Refining a minibinder against a probable chorismate pyruvate-lyase

The starting design is a 77-residue minibinder that rests its strands and loops against a probable chorismate pyruvate-lyase from Cellvibrionales. The target sequence may cover only one domain of the protein. Every structure and binding outcome here is computed, and none has been measured.

Target sequence: MRTHVPRWHKQAHAELTQNQRQWLLGEGSLTKKLQDACQGEFSLRILRQGLATPRVDEAKALGLPQRQQALIREIVMSGHGQDWVFARSILPLSTLTGRLRQLKTLDNRPLGALLFKDPSMKRSPIEISQLVSDNFRYPCEESCWARRSVFYLDQKPLLVAEVFLPGFAHFYGKR

Starting design: MLRRYRFRNFLFLINDDYVVVRYEKDGKRYPPEPAPLKAGDRRDFYELIERNNREGLVELLRERGFSEELIEAVRRA

The binder spans a target strand carrying Arg45, Leu47 and Arg48 and a target loop running from Phe136 to Glu142. The binder's Tyr18 reaches between them and hydrogen-bonds to the target's Glu74, with its own Val20 and Pro34 making nonpolar contacts nearby. Its Asp17 forms salt bridges with the target's Arg48 and Arg137, and its Arg4 forms one with Glu141. The backbones of binder residues Asp17 and Leu37 hydrogen-bond to the target's Arg48.

Each candidate is built from and compared with the baseline, the best design so far. Mutations are always in the binder.

The first candidate carries Asn15→Lys. This loop asparagine hydrogen-bonds to the backbone of the target's Arg137 and lies against Pro139. The mutation is predicted to impair binding severely, and the binder can no longer be placed with confidence. A long lysine probably cannot reproduce the short amide's hydrogen bond, and it brings positive charge toward a target arginine. The baseline is unchanged.

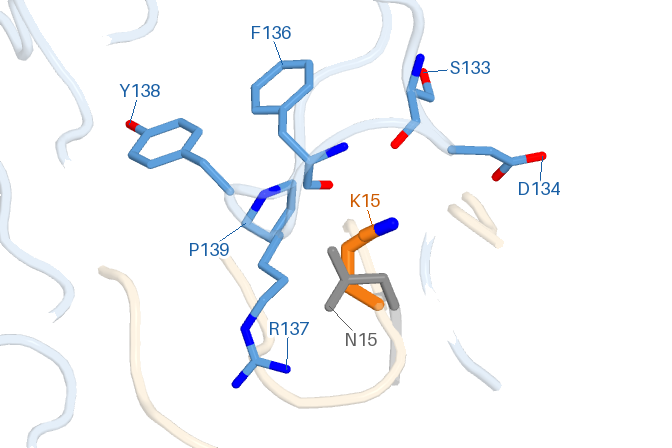
Asn15→Lys overlaid on the baseline pose near the target's Arg137 and Pro139, with the old side chain in gray, the new one in orange and target residues in blue. The close-ups each come from a single predicted structure, whose polar contacts are dashed; only those that persist from model to model count as bonds in the text.

Next comes Tyr18→Trp, in the third strand. The tyrosine touches the target's Leu47, Arg48, Arg137 and Pro139, and its hydroxyl bonds to Glu74. The modelled interface deteriorates sharply, leaving no reliable pose. Tryptophan is aromatic too, but it is bulkier and lacks the hydroxyl, so the site probably depends on tyrosine's particular shape and polar tip. Tyr18 stays.

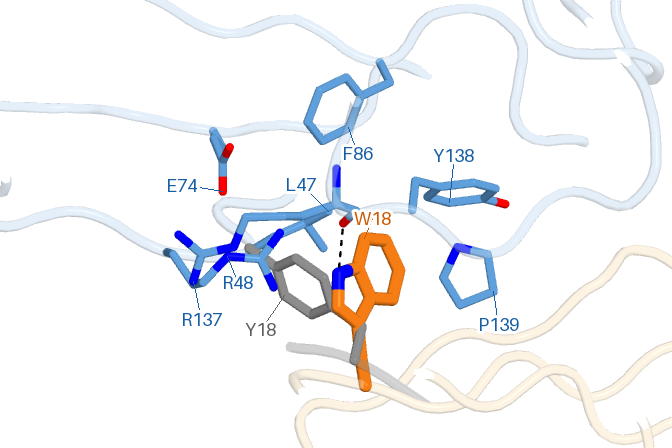
Tyr18→Trp among the target's Leu47, Arg48, Glu74, Arg137 and Pro139.

Glu63→Arg reverses a charge in the binder's second helix, where the glutamate has no lasting contact with the target. This is expected to enhance affinity. The arginine makes no lasting contact either, so the interface does not explain the gain, though an effect on the binder's own fold or overall charge is possible. This candidate becomes the baseline, and Arg63 is carried forward.

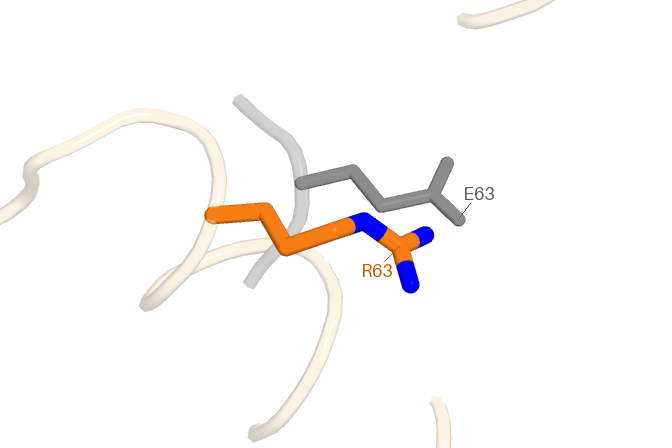
Glu63→Arg, with no target residue close enough to be drawn.

Arg22→Lys alters a third-strand residue that only grazes the target's Glu142. Predicted binding is essentially unchanged. The lysine brushes both Glu141 and Glu142, and either positive side chain seems to serve at this acidic edge. The baseline keeps its arginine.

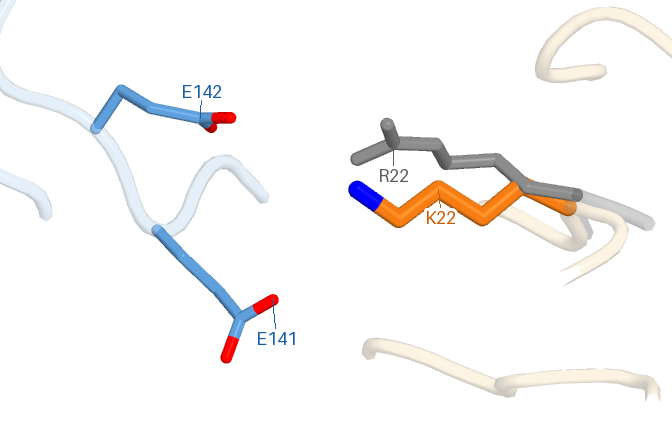
Arg22→Lys beside the target's Glu141 and Glu142.

The following candidate combines Asn15→Ile, Asp16→Leu, Asp17→Gln and Val19→Leu. Asn15 bonds to the backbone of the target's Arg137, and Asp16 to that of the target's Met1. Asp17 pairs with Arg137 and bonds through its backbone to Arg48, while Val19 just reaches Pro139. Together the mutations are predicted to weaken binding greatly, and no dependable complex emerges. Stripping hydrogen-bonding groups and negative charge from a loop that faces arginines is a plausible cause, but no single mutation can be blamed. All are discarded.

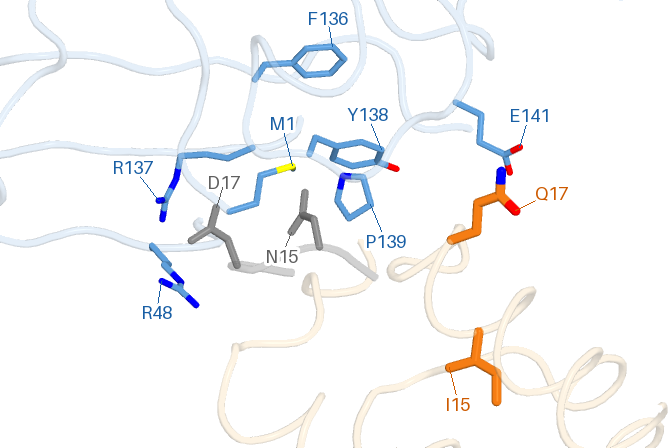
Asn15→Ile and Asp17→Gln overlaid on the baseline pose near the target's Arg48, Arg137 and Pro139.

Another set joins Arg4→His, Leu11→Phe, Pro34→Ile and Pro36→Arg. Arg4 forms the salt bridge with the target's Glu141, which Leu11 skims. Pro34 sits against the target's Arg45, Leu47 and Tyr138, and Pro36 lightly touches Leu47 and Arg48. Affinity is expected to drop steeply, and the binder's position becomes uncertain. Histidine probably gives up the salt bridge, isoleucine changes a close nonpolar fit, and the new arginine would approach the target's Arg48. Any of these could contribute, and the baseline stands.

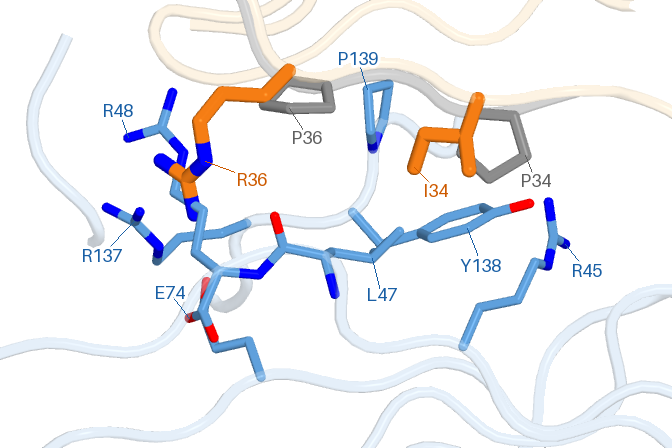
Pro34→Ile and Pro36→Arg overlaid on the baseline pose by the target's Arg45, Leu47, Arg48 and Tyr138.

Leu11→Phe and Val19→Leu return, now with Tyr18→Arg and Pro31→Ile. Leu11 and Val19 make glancing contact with the target's Glu141 and Pro139, respectively. Tyr18 lies among Leu47, Arg137 and Pro139 while bonding to Glu74, and the loop residue Pro31 rests on the target's Gly81. This candidate is predicted to impair binding heavily, with no trustworthy pose. Losing Tyr18 is the natural suspect, given the tryptophan result, although the other mutations may add to the damage. None is kept.

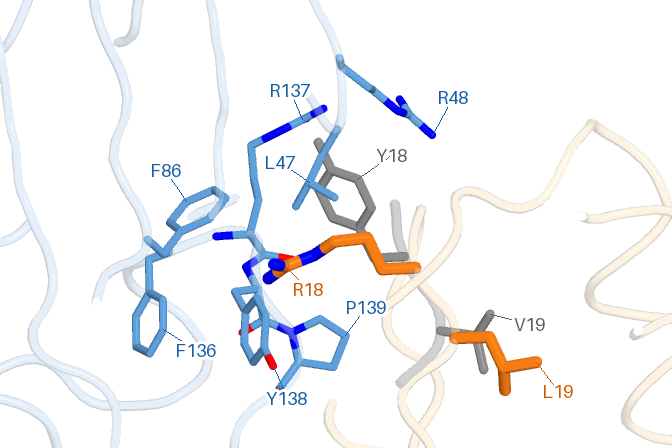
Tyr18→Arg and Val19→Leu overlaid on the baseline pose near the target's Leu47, Arg48, Arg137 and Pro139.

The next candidate brings together Met1→Phe, Leu13→Asp, Asp17→Ala and Arg22→Lys. The binder's Met1 touches the target's own Met1, and Leu13 lies along the target's Glu141. Asp17 holds its salt bridge to Arg137 and its backbone bond to Arg48, and Arg22 grazes Glu142. The modelled interface deteriorates badly, and the binder finds no settled position. Arg22→Lys was neutral alone, which points toward the others. Alanine cannot pair with the target's Arg137, and an aspartate beside Glu141 would probably be repelled. The baseline is retained.

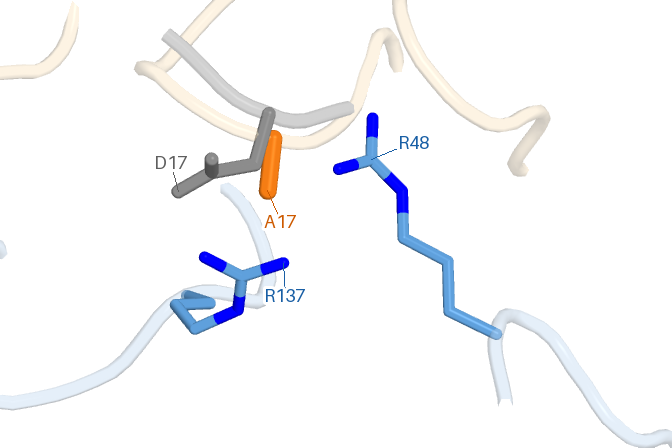
Asp17→Ala overlaid on the baseline pose beside the target's Arg48 and Arg137.

Leu2→Val shortens a loop residue that leans on the target's Pro139 and Glu141. Affinity is expected to stay about the same. Valine keeps the Pro139 contact and loses the one with Glu141, while the binder's Met1 gains a backbone hydrogen bond to the target's Asp134. The end of the chain may be loose enough to trade one contact for another. Leu2 remains in the baseline.

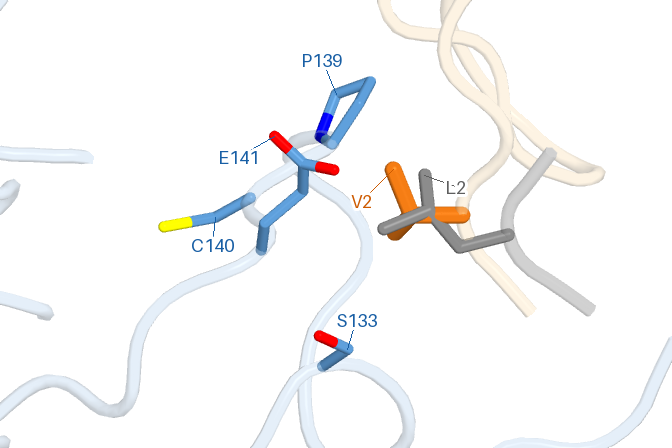
Leu2→Val near the target's Ser133, Pro139, Cys140 and Glu141.

Leu13→Arg, Tyr18→Trp, Val20→Tyr and Pro31→Ser are then tested together. On the target, Leu13 meets Glu141, Tyr18 occupies its site by Glu74, Val20 nestles against Tyr138 and Pro139, and Pro31 covers Gly81. The combination is predicted to weaken binding drastically and gives no credible pose. Tyr18→Trp did as much by itself, so little can be learned about the other mutations, including whether arginine would suit Glu141. The candidate is set aside.

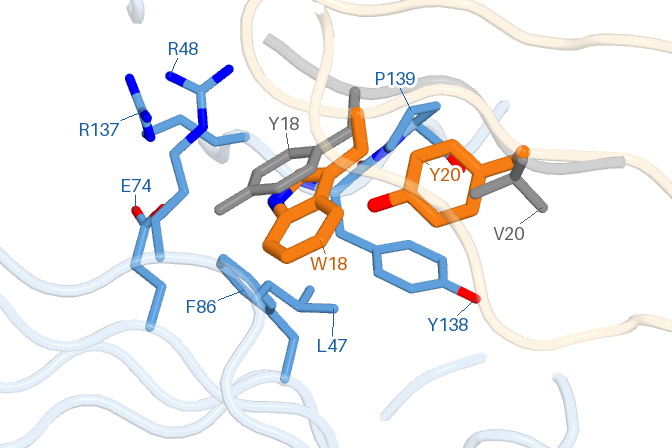
Tyr18→Trp and Val20→Tyr overlaid on the baseline pose near the target's Leu47, Glu74, Tyr138 and Pro139.

A further candidate carries Val20→Met, Pro31→His, Pro34→Phe and Leu37→Trp. Val20 contacts the target's Tyr138 and Pro139, Pro31 contacts Gly81, and Pro34 contacts Arg45, Leu47 and Tyr138. Leu37 bonds through its backbone to Arg48. These mutations are expected to reduce affinity substantially, and the complex cannot be modelled with confidence. Every replacement is larger than the original, so crowding is a reasonable guess, though its source cannot be singled out. The baseline holds.

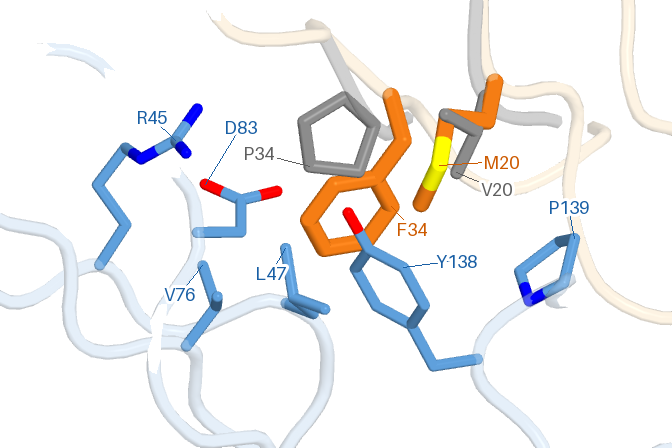
Pro34→Phe and Val20→Met overlaid on the baseline pose by the target's Arg45, Leu47, Tyr138 and Pro139.

Val20→Phe is tested alone, at the third-strand position that meets the target's Tyr138 and Pro139. The modelled interface deteriorates markedly, and the pose is no longer dependable. Phenylalanine is also nonpolar, so size is the likely problem: the ring may hold the binder's strand away from the target loop. That fits the candidates with tyrosine or methionine here, although they carried other mutations. Val20 stays.

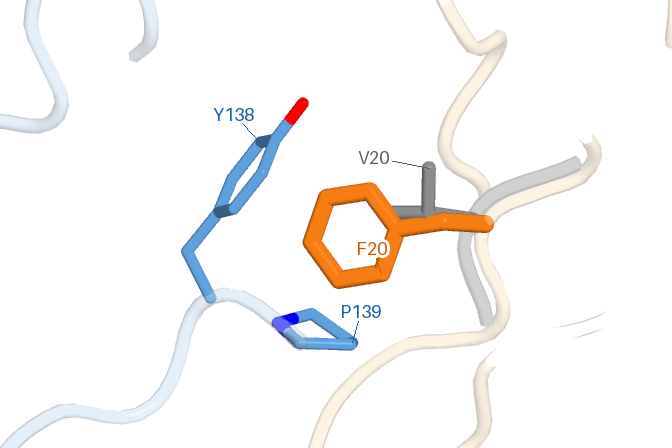
Val20→Phe overlaid on the baseline pose against the target's Tyr138 and Pro139.

The next combination is Pro32→Gln, Pro36→Ala, Arg43→Glu and Glu47→Arg. Pro32, in a loop, only brushes the target's Gly81, Gln82, Asp83 and Tyr138. Pro36, in the fifth strand, skims the target's Leu47 and Arg48. The binder's Arg43 and Glu47 lie in its first helix and have no persistent target contact. This candidate is predicted to improve binding. Gln32 now hydrogen-bonds to the target's Tyr138 and Ala36 settles against Arg48, while the helix positions still make no lasting contact. Firmer contacts at the rim may explain the gain, but no mutation was tested separately, so the credit belongs to the set. All four enter the baseline.

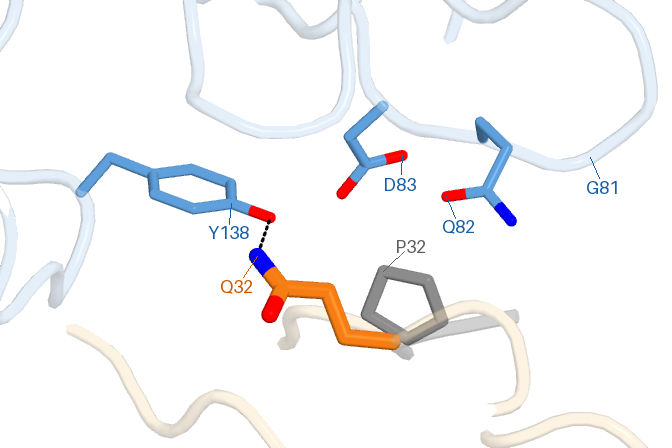
Pro32→Gln near the target's Gly81, Gln82, Asp83 and Tyr138.

On this baseline, Pro34→Lys replaces a fifth-strand proline that lies against the target's Leu47 and Tyr138. A large loss of affinity is expected, with no well-defined pose. Lysine puts a long, charged chain on a nonpolar patch near the target's Arg45. Since the candidates containing isoleucine or phenylalanine here also fared poorly, proline's compact, rigid ring may matter as well as its lack of charge. Pro34 is kept.

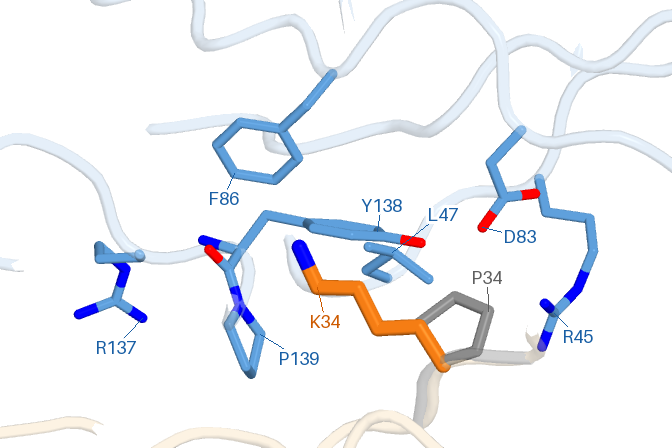
Pro34→Lys overlaid on the baseline pose near the target's Arg45, Leu47 and Tyr138.

Tyr18→Lys revisits the tyrosine that touches the target's Leu47, Arg48, Arg137 and Pro139 and bonds to Glu74. It is predicted to weaken binding severely, leaving the binder's placement unresolved. Lysine could in principle pair with Glu74, but it has no flat ring and would sit between target arginines. As with tryptophan and arginine, the likely lesson is that this site needs tyrosine's ring and hydroxyl together. The baseline is unchanged.

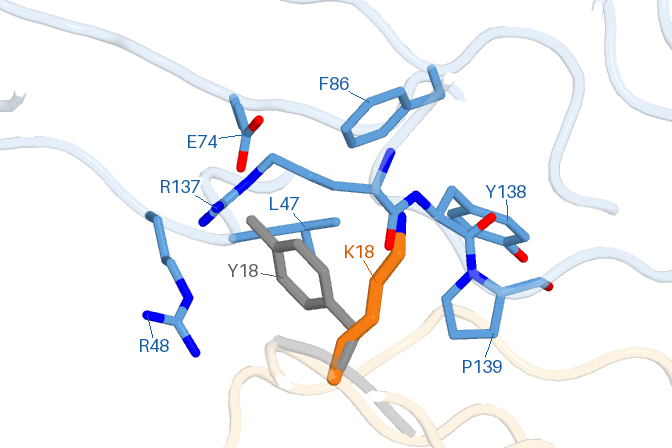
Tyr18→Lys overlaid on the baseline pose among the target's Leu47, Arg48, Glu74, Arg137 and Pro139.

The best design overall is therefore the starting sequence with Pro32→Gln, Pro36→Ala, Arg43→Glu, Glu47→Arg and Glu63→Arg. It is predicted to bind better than the start, and its interface is modelled with confidence.

Final design: MLRRYRFRNFLFLINDDYVVVRYEKDGKRYPQEPAALKAGDREDFYRLIERNNREGLVELLRRRGFSEELIEAVRRA

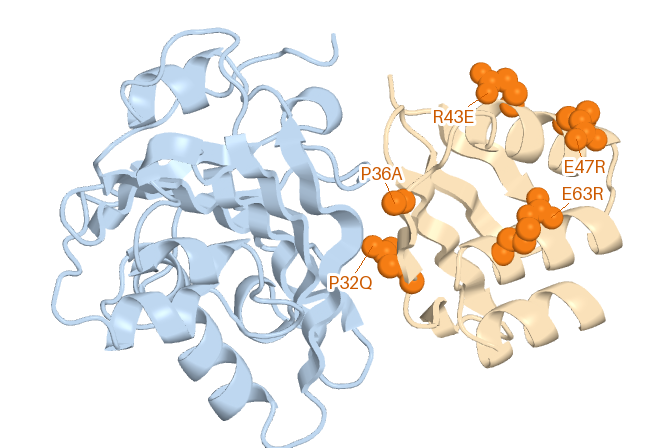
The whole final complex, with the target in pale blue, the binder in pale orange and the side chains that differ from the start as orange spheres.

For this target, the predictions favor a closely fitted core. The binder does best with tyrosine at position 18 to reach the target's Glu74, a small nonpolar residue such as valine at 20 against Tyr138 and Pro139, proline at 34 against Leu47 and Tyr138, and a short amide at 15 for the backbone of Arg137. Single replacements at each of these positions are predicted to be very costly. The models also retain the binder's Asp17 opposite the target's Arg137, its Arg4 and Leu13 at Glu141, and backbone bonds from positions 17 and 37 to Arg48, though these residues were only changed in groups.

The predictions leave more freedom at the edges. Binder positions 2 and 22 accept conservative swaps, and glutamine at 32 and alanine at 36 are favored as part of a set. The helices can also take charge changes, for reasons the contacts do not reveal. What the predictions argue against is extra bulk in the core, positive side chains facing the target's Arg45, Arg48 and Arg137, and the loss of polar groups that already have a partner.